Our starting design is a 65-residue minibinder that sits against a bacterial SnoaL-like domain-containing protein.

The target: MPDRERVLDFIACVKAGKFVEAIERFYTGDATMQENAHPPRGGRDALAKSERKVLETSRIVTREADWFLVDGDRSVVNWVFEITGPDGKTRVMNEMACQDWQGDLIHRERFYYDPASVTEAGEKP

The starting design: RAFLQVLLMFLEAWLKDPGLLKSKEYTEKVIDVYEFAAEMYRYDPEAHKKIVDFISKLYEILRQF

Predicted complex (target, then binder):
């Protein structure tokens, strides 16, 4: 069960834009991430590698953690990210990130978001 | 953080403006990212197909350098 302080430390790491560090410090070795209804993907080392690769072709800034909740072995963070792609256009992604903790490490994380709202920022009528 | 959605947004940007693939070296870097992504999503048929189709277009562009 994570202390509230542990969840706050995780949030601070992501807010600072230290995305790879967050994966390395706060996730179990066999941790999984899942987006909406897509199959989960995982292994901490693979997750960190994928994050490193995306950052090679993009700029991602944490605009804010709008709010969060902690209850027992679970937490939810409402993230707002600014994502600048290869076209120089910045898109805003608003997502709910739900974490299942094993002690002080995240074992499972699932992200919920509306894909239309993200593409809406990048697509004009 | 949503990784797949970022990849899909970016591939659409490159499809819309292939001129953003400025060099052979840059295009090879993008191929590396999406080949890793194809392996990551190998059991997600819809995502995998989009990624593989994009990789094919990247190789077509690579040939033109």

Two binder helices form most of the interface. The beginning of the first makes backbone hydrogen bonds to target Glu35, while the second lies along the target helix that carries Ser50 and Lys53. Every structure and outcome in this ranked series of variants is computed, with nothing measured at the bench.

## Variant 1: positions 16 and 29

With binder Lys16 to Glu and Lys29 to Arg, predicted binding is much lower. Lys16 has no stable partner, and Lys29 only grazes target Glu56. The variant cannot be placed reliably, so contacts don't explain the drop. We keep the starting design.

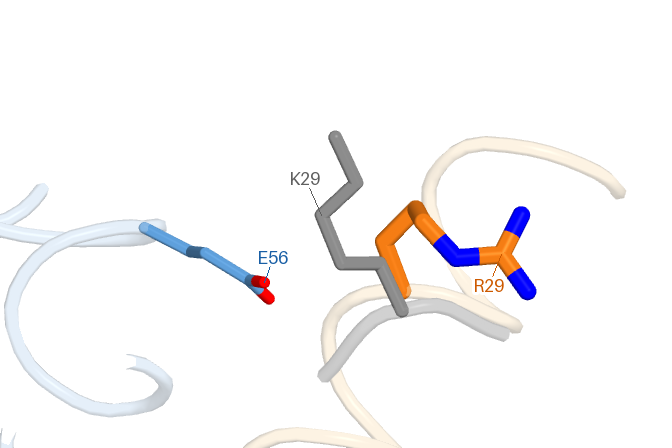
Lys29 to Arg near target Glu56, overlaid on the earlier pose, with the old side chain gray, the new one orange and the target blue. Each close-up shows one of several predicted models, with close polar atoms joined by dashes; the text goes by what most predictions agree on, which may be fewer bonds.

## Variant 2: positions 5 and 10

After Gln5 to Met and Phe10 to Asn, modelled binding moves sharply upward. Met5 keeps glutamine's contacts with target Glu35, Met93 and Tyr113 and adds Pro115. Asn10 gives up much of the ring's packing but hydrogen-bonds to target Ser58. Either the added nonpolar contact or the polar pairing could be responsible, and we carry both substitutions forward.

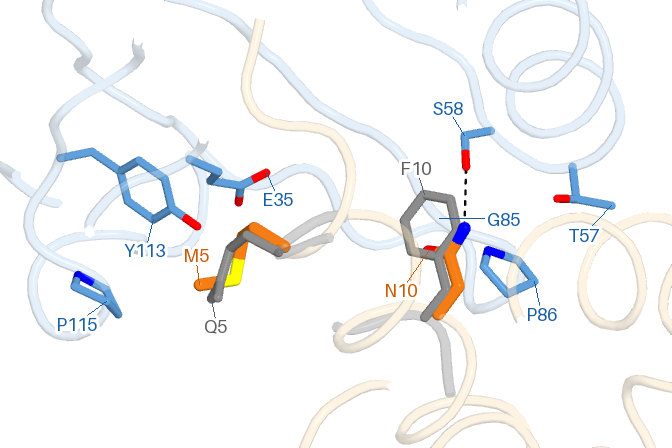
Gln5 to Met and Phe10 to Asn, with target Glu35, Ser58, Pro86, Tyr113 and Pro115.

## Variant 3: positions 1 and 14

The model says that Arg1 to Met with Trp14 to Tyr likely leaves binding about the same. Met1 loses the salt bridge to target Glu51 but stays against Ile60 and Phe81. Tyr14 keeps target Pro86 and lets go of Thr57. New packing elsewhere may offset these losses, and we adopt neither substitution.

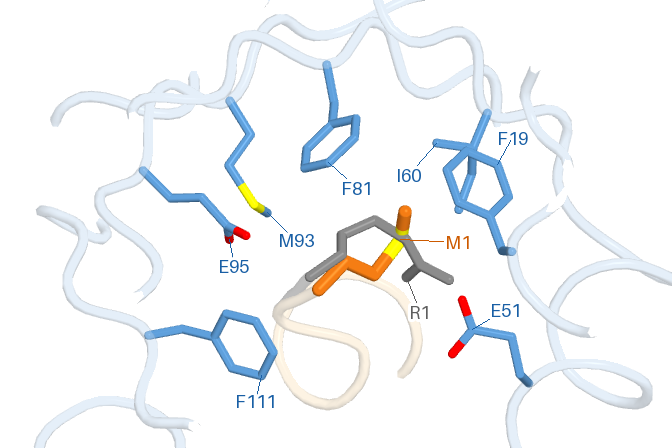
Arg1 to Met among target Glu51, Ile60 and Phe81.

## Variant 4: positions 4 and 32

Against the best design so far, Leu4 to Ile with Asp32 to Ala confers diminished predicted binding. Ile4 retains leucine's contacts with target Glu35 and His38, whereas alanine cannot form aspartate's salt bridge to target Lys53. That lost pairing is the likelier cause, though isoleucine also suits a helix less well. We set both aside.

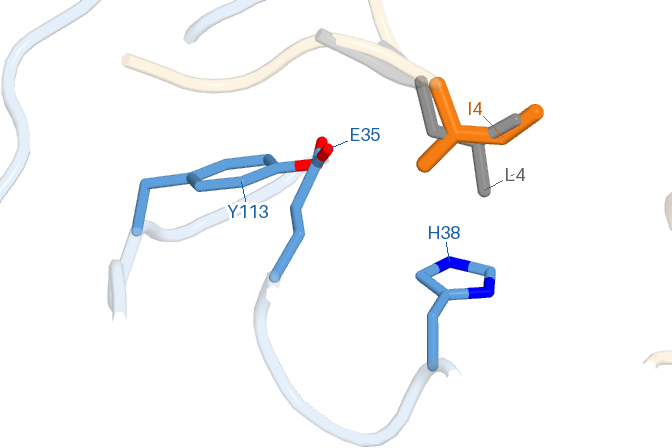
Leu4 to Ile beside target Glu35, His38 and Tyr113.

## Variant 5: positions 4 and 5

For Leu4 to Ser and Met5 to Lys, computed binding is lower. Ser4 gains a hydrogen bond to target Glu35 but leaves His38. Lys5 bonds to the backbone of target Pro115 and loses its own backbone bond to Glu35. Polar groups may be poor replacements for nonpolar ones here, and neither is kept.

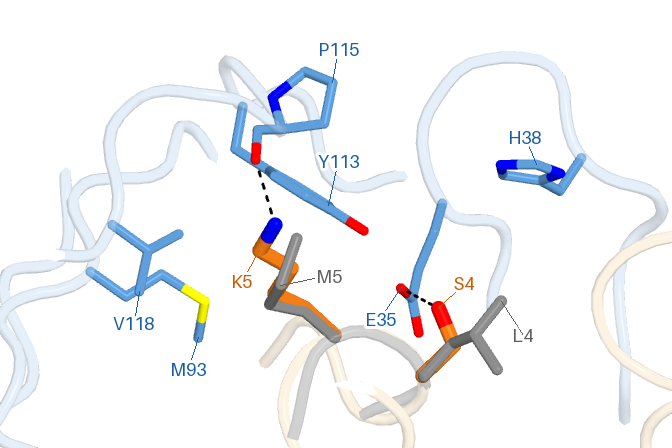
Leu4 to Ser and Met5 to Lys, with target Glu35, His38, Tyr113 and Pro115.

## Variant 6: positions 20 and 32

After Leu20 to His and Asp32 to Trp, modelled binding moves downward. His20 meets target Asp87 just as leucine does, but Trp32 hardly reaches target Lys53. Once again a decline accompanies the loss of that salt bridge, which suggests the charge matters. Leu20 and Asp32 stay.

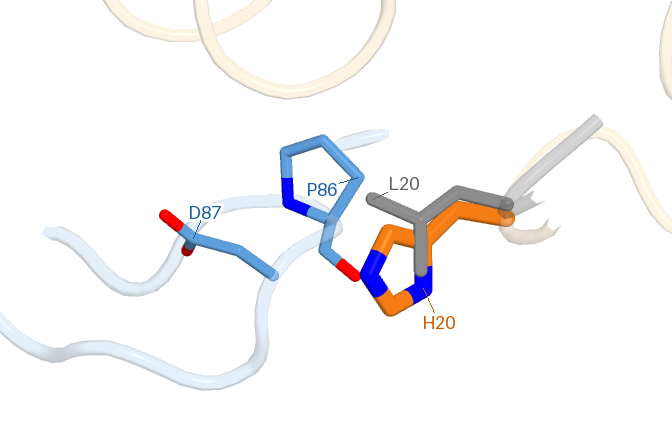
Leu20 to His beside target Pro86 and Asp87.

## Variant 7: positions 4 and 36

By the model's account, Leu4 to Met with Phe36 to Asn likely makes little difference. Met4 reproduces leucine's contacts. Asn36 gives up target Ala46 and Lys49 but hydrogen-bonds to Ser50, perhaps an even trade. The best design so far stands.

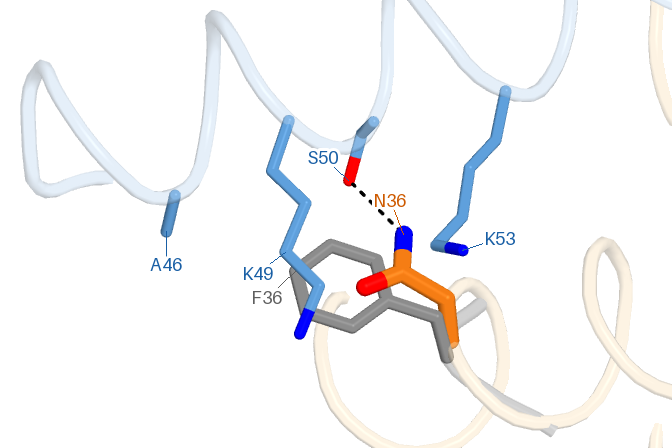
Phe36 to Asn against target Ala46, Lys49, Ser50 and Lys53.

## Variant 8: positions 3 and 36

Phe3 to Gly with Phe36 to Asp confers essentially no change in predicted binding. Glycine surrenders the ring's packing against target Ser50 and Val54. Compensation may come from new salt bridges, linking Asp36 to target Lys49 and binder Arg1 to target Glu35. We retain both phenylalanines.

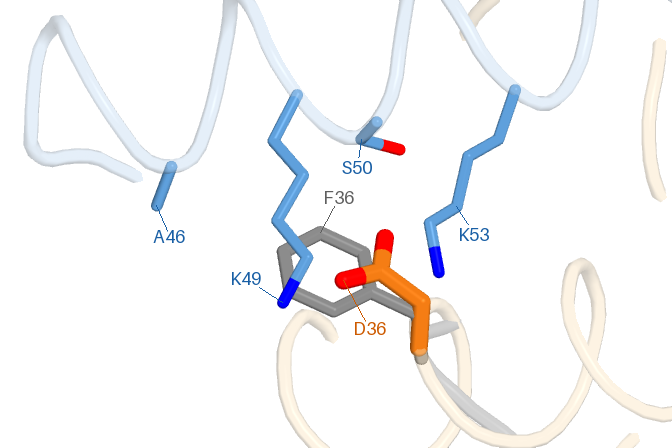
Phe36 to Asp against target Ala46, Lys49, Ser50 and Lys53.

## Variant 9: positions 5 and 13

For Met5 to Phe and Ala13 to Ile, predicted binding is higher. Phe5 holds methionine's contacts and extends to target Val118, while Ile13 spans target Pro86 as well as Asp87. Both plausibly cover more nonpolar surface, although we can't divide the credit. This becomes the best design so far.

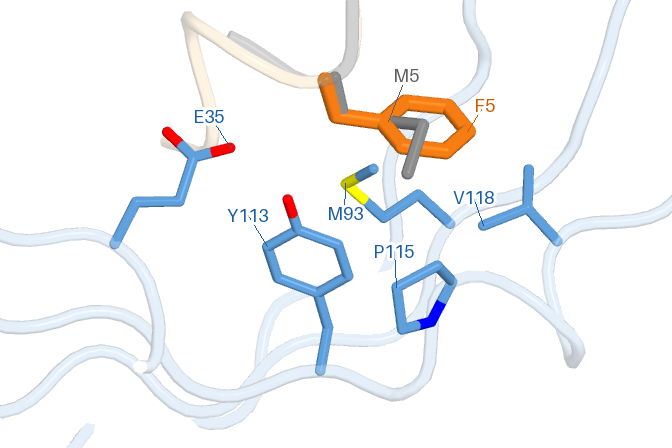
Met5 to Phe among target Glu35, Met93, Tyr113, Pro115 and Val118.

## Variant 10: positions 1 and 41

After Arg1 to Met and Tyr41 to Glu, computed binding moves upward. Met1 rests against target Glu51 and Ile60 without arginine's salt bridge. Binder Glu41 forms a salt bridge with target Arg41, where tyrosine offers a hydrogen bond and packing. Since Met1 appeared earlier in a neutral pair, Glu41 is the likelier contributor, but it is never tested alone. Both go forward.

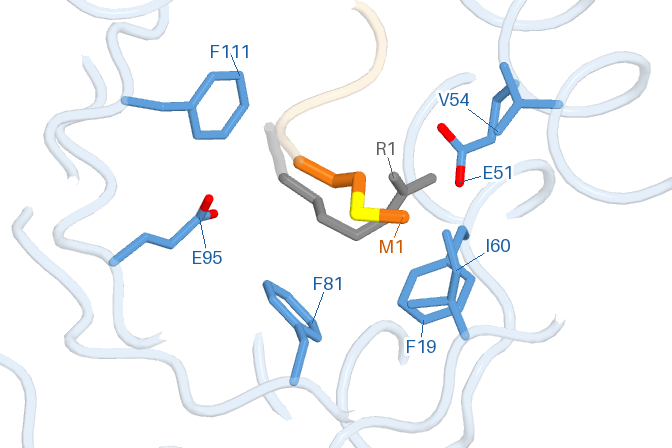
Arg1 to Met with target Glu51, Val54, Ile60 and Phe81.

## Variant 11: positions 13 and 36

The model suggests that Ile13 to Asn with Phe36 to Lys likely diminishes binding. Asn13 still meets target Pro86 and Asp87, though with a polar group. Lys36 keeps only target Lys53 and brings positive charge to a face already carrying lysines. Either mismatch could matter, and we take neither substitution.

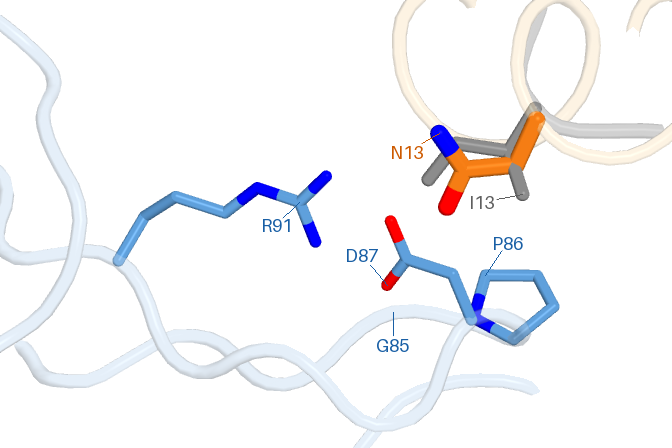
Ile13 to Asn near target Gly85, Pro86, Asp87 and Arg91.

## Variant 12: positions 3 and 40

Against the best design so far, Phe3 to Ser with Met40 to Glu confers no real change in modelled binding. Ser3 exchanges packing against target Met33, Leu47 and Ser50 for a hydrogen bond to Glu51. Glu40 loses methionine's broad contact and merely brushes target Arg41 and Ala46. The contacts don't fully explain this tolerance. Phe3 and Met40 remain.

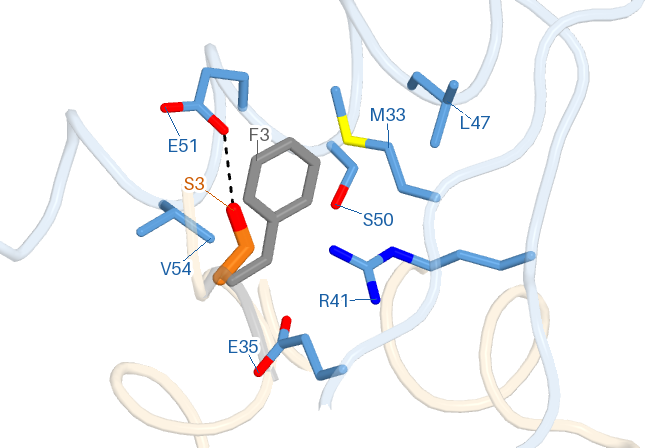
Phe3 to Ser among target Met33, Glu35, Leu47, Ser50 and Glu51.

## Variant 13: positions 2 and 44

With Ala2 to Val and Asp44 to Glu, expected binding is lower. Val2 adds target Phe111 to alanine's neighbours, while Glu44 stays beside target Pro39 but loses the hydrogen bond to His38. Valine may crowd its site, or the longer acid may be misaligned. We drop both.

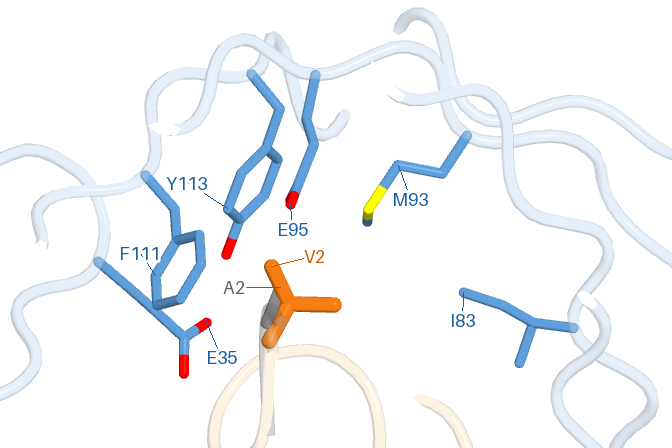
Ala2 to Val among target Glu35, Met93, Phe111 and Tyr113.

## Variant 14: positions 13 and 26

After Ile13 to Val and Tyr26 to Phe, modelled binding moves steeply downward. Val13 still touches target Pro86 and Asp87, and Phe26 loses only tyrosine's glancing contact with target Thr57 and Pro86. These local changes don't explain so large a fall. Binder Phe3 also shifts from target Met33 and Leu47 to Val54, so the binder may sit differently. Neither substitution stays.

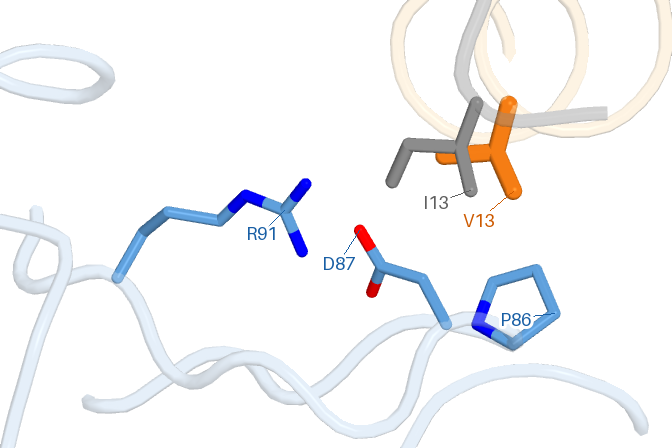
Ile13 to Val beside target Pro86, Asp87 and Arg91.

## Variant 15: positions 13 and 41

According to the model, Ile13 to Met with Glu41 to Leu likely weakens binding greatly. Met13 keeps isoleucine's partners, but leucine forfeits the salt bridge to target Arg41, and binder Phe3 shifts as before. This fits a role for the acid, though methionine may share the blame. We keep Ile13 and Glu41.

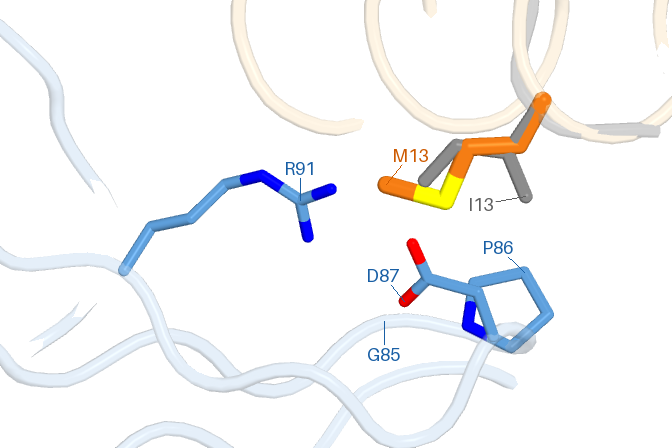
Ile13 to Met near target Gly85, Pro86, Asp87 and Arg91.

## Variant 16: positions 10 and 13

Asn10 to Asp with Ile13 to Phe confers greatly diminished predicted binding. Asp10 preserves the hydrogen bond to target Ser58 but adds a charge with no positive partner. Phe13 leaves target Pro86 for Arg91, and binder Trp14 loses target Thr57. The charge or the bulk may unsettle the fit against these target loops, and we pass over both.

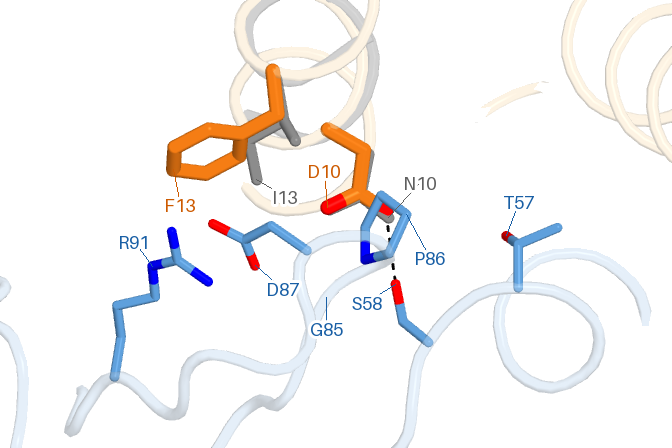
Asn10 to Asp and Ile13 to Phe, with target Thr57, Ser58, Pro86, Asp87 and Arg91.

## What the predictions favor

The best design overall is variant 10, predicted to bind far better than the start. It carries Arg1 to Met, Gln5 to Phe, Phe10 to Asn, Ala13 to Ile and Tyr41 to Glu.

Its sequence: MAFLFVLLMNLEIWLKDPGLLKSKEYTEKVIDVYEFAAEMERYDPEAHKKIVDFISKLYEILRQF

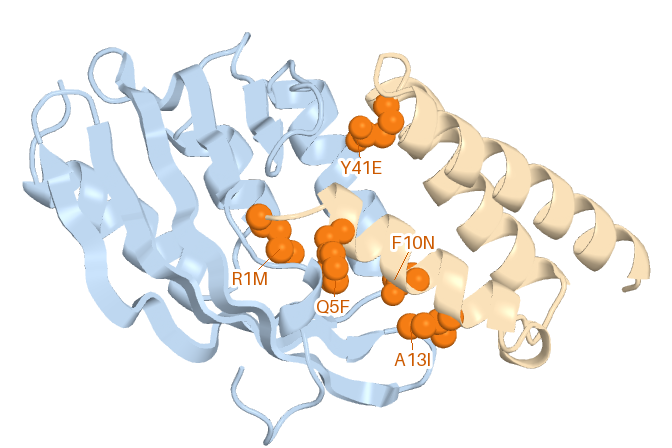
The whole final complex, with the target pale blue, the binder pale orange and side chains that differ from the start as orange spheres.

So what does this target want? Bearing in mind that every substitution came paired, the predictions favor a first helix anchored to target Glu35 through the backbone of binder positions 3 to 5. They favor a small residue at 2, a nonpolar one at 4, and a large hydrophobic one at 5 facing target Met93, Tyr113, Pro115 and Val118. Further along, they prefer a neutral hydrogen-bonding side chain at 10 for target Ser58, and isoleucine at 13 against target Pro86. Every variant that replaces this isoleucine ranks lower.

From the second helix onward, they favor acids: binder Asp32 for target Lys53, binder Glu41 for target Arg41, and binder Asp44 for target His38. Binder positions 1, 3, 36 and 40 appear more forgiving. The changes to avoid, on these predictions, are removing the acids at 32 and 41, lengthening the one at 44, and placing an acid at 10 or lysine at 5 or 36.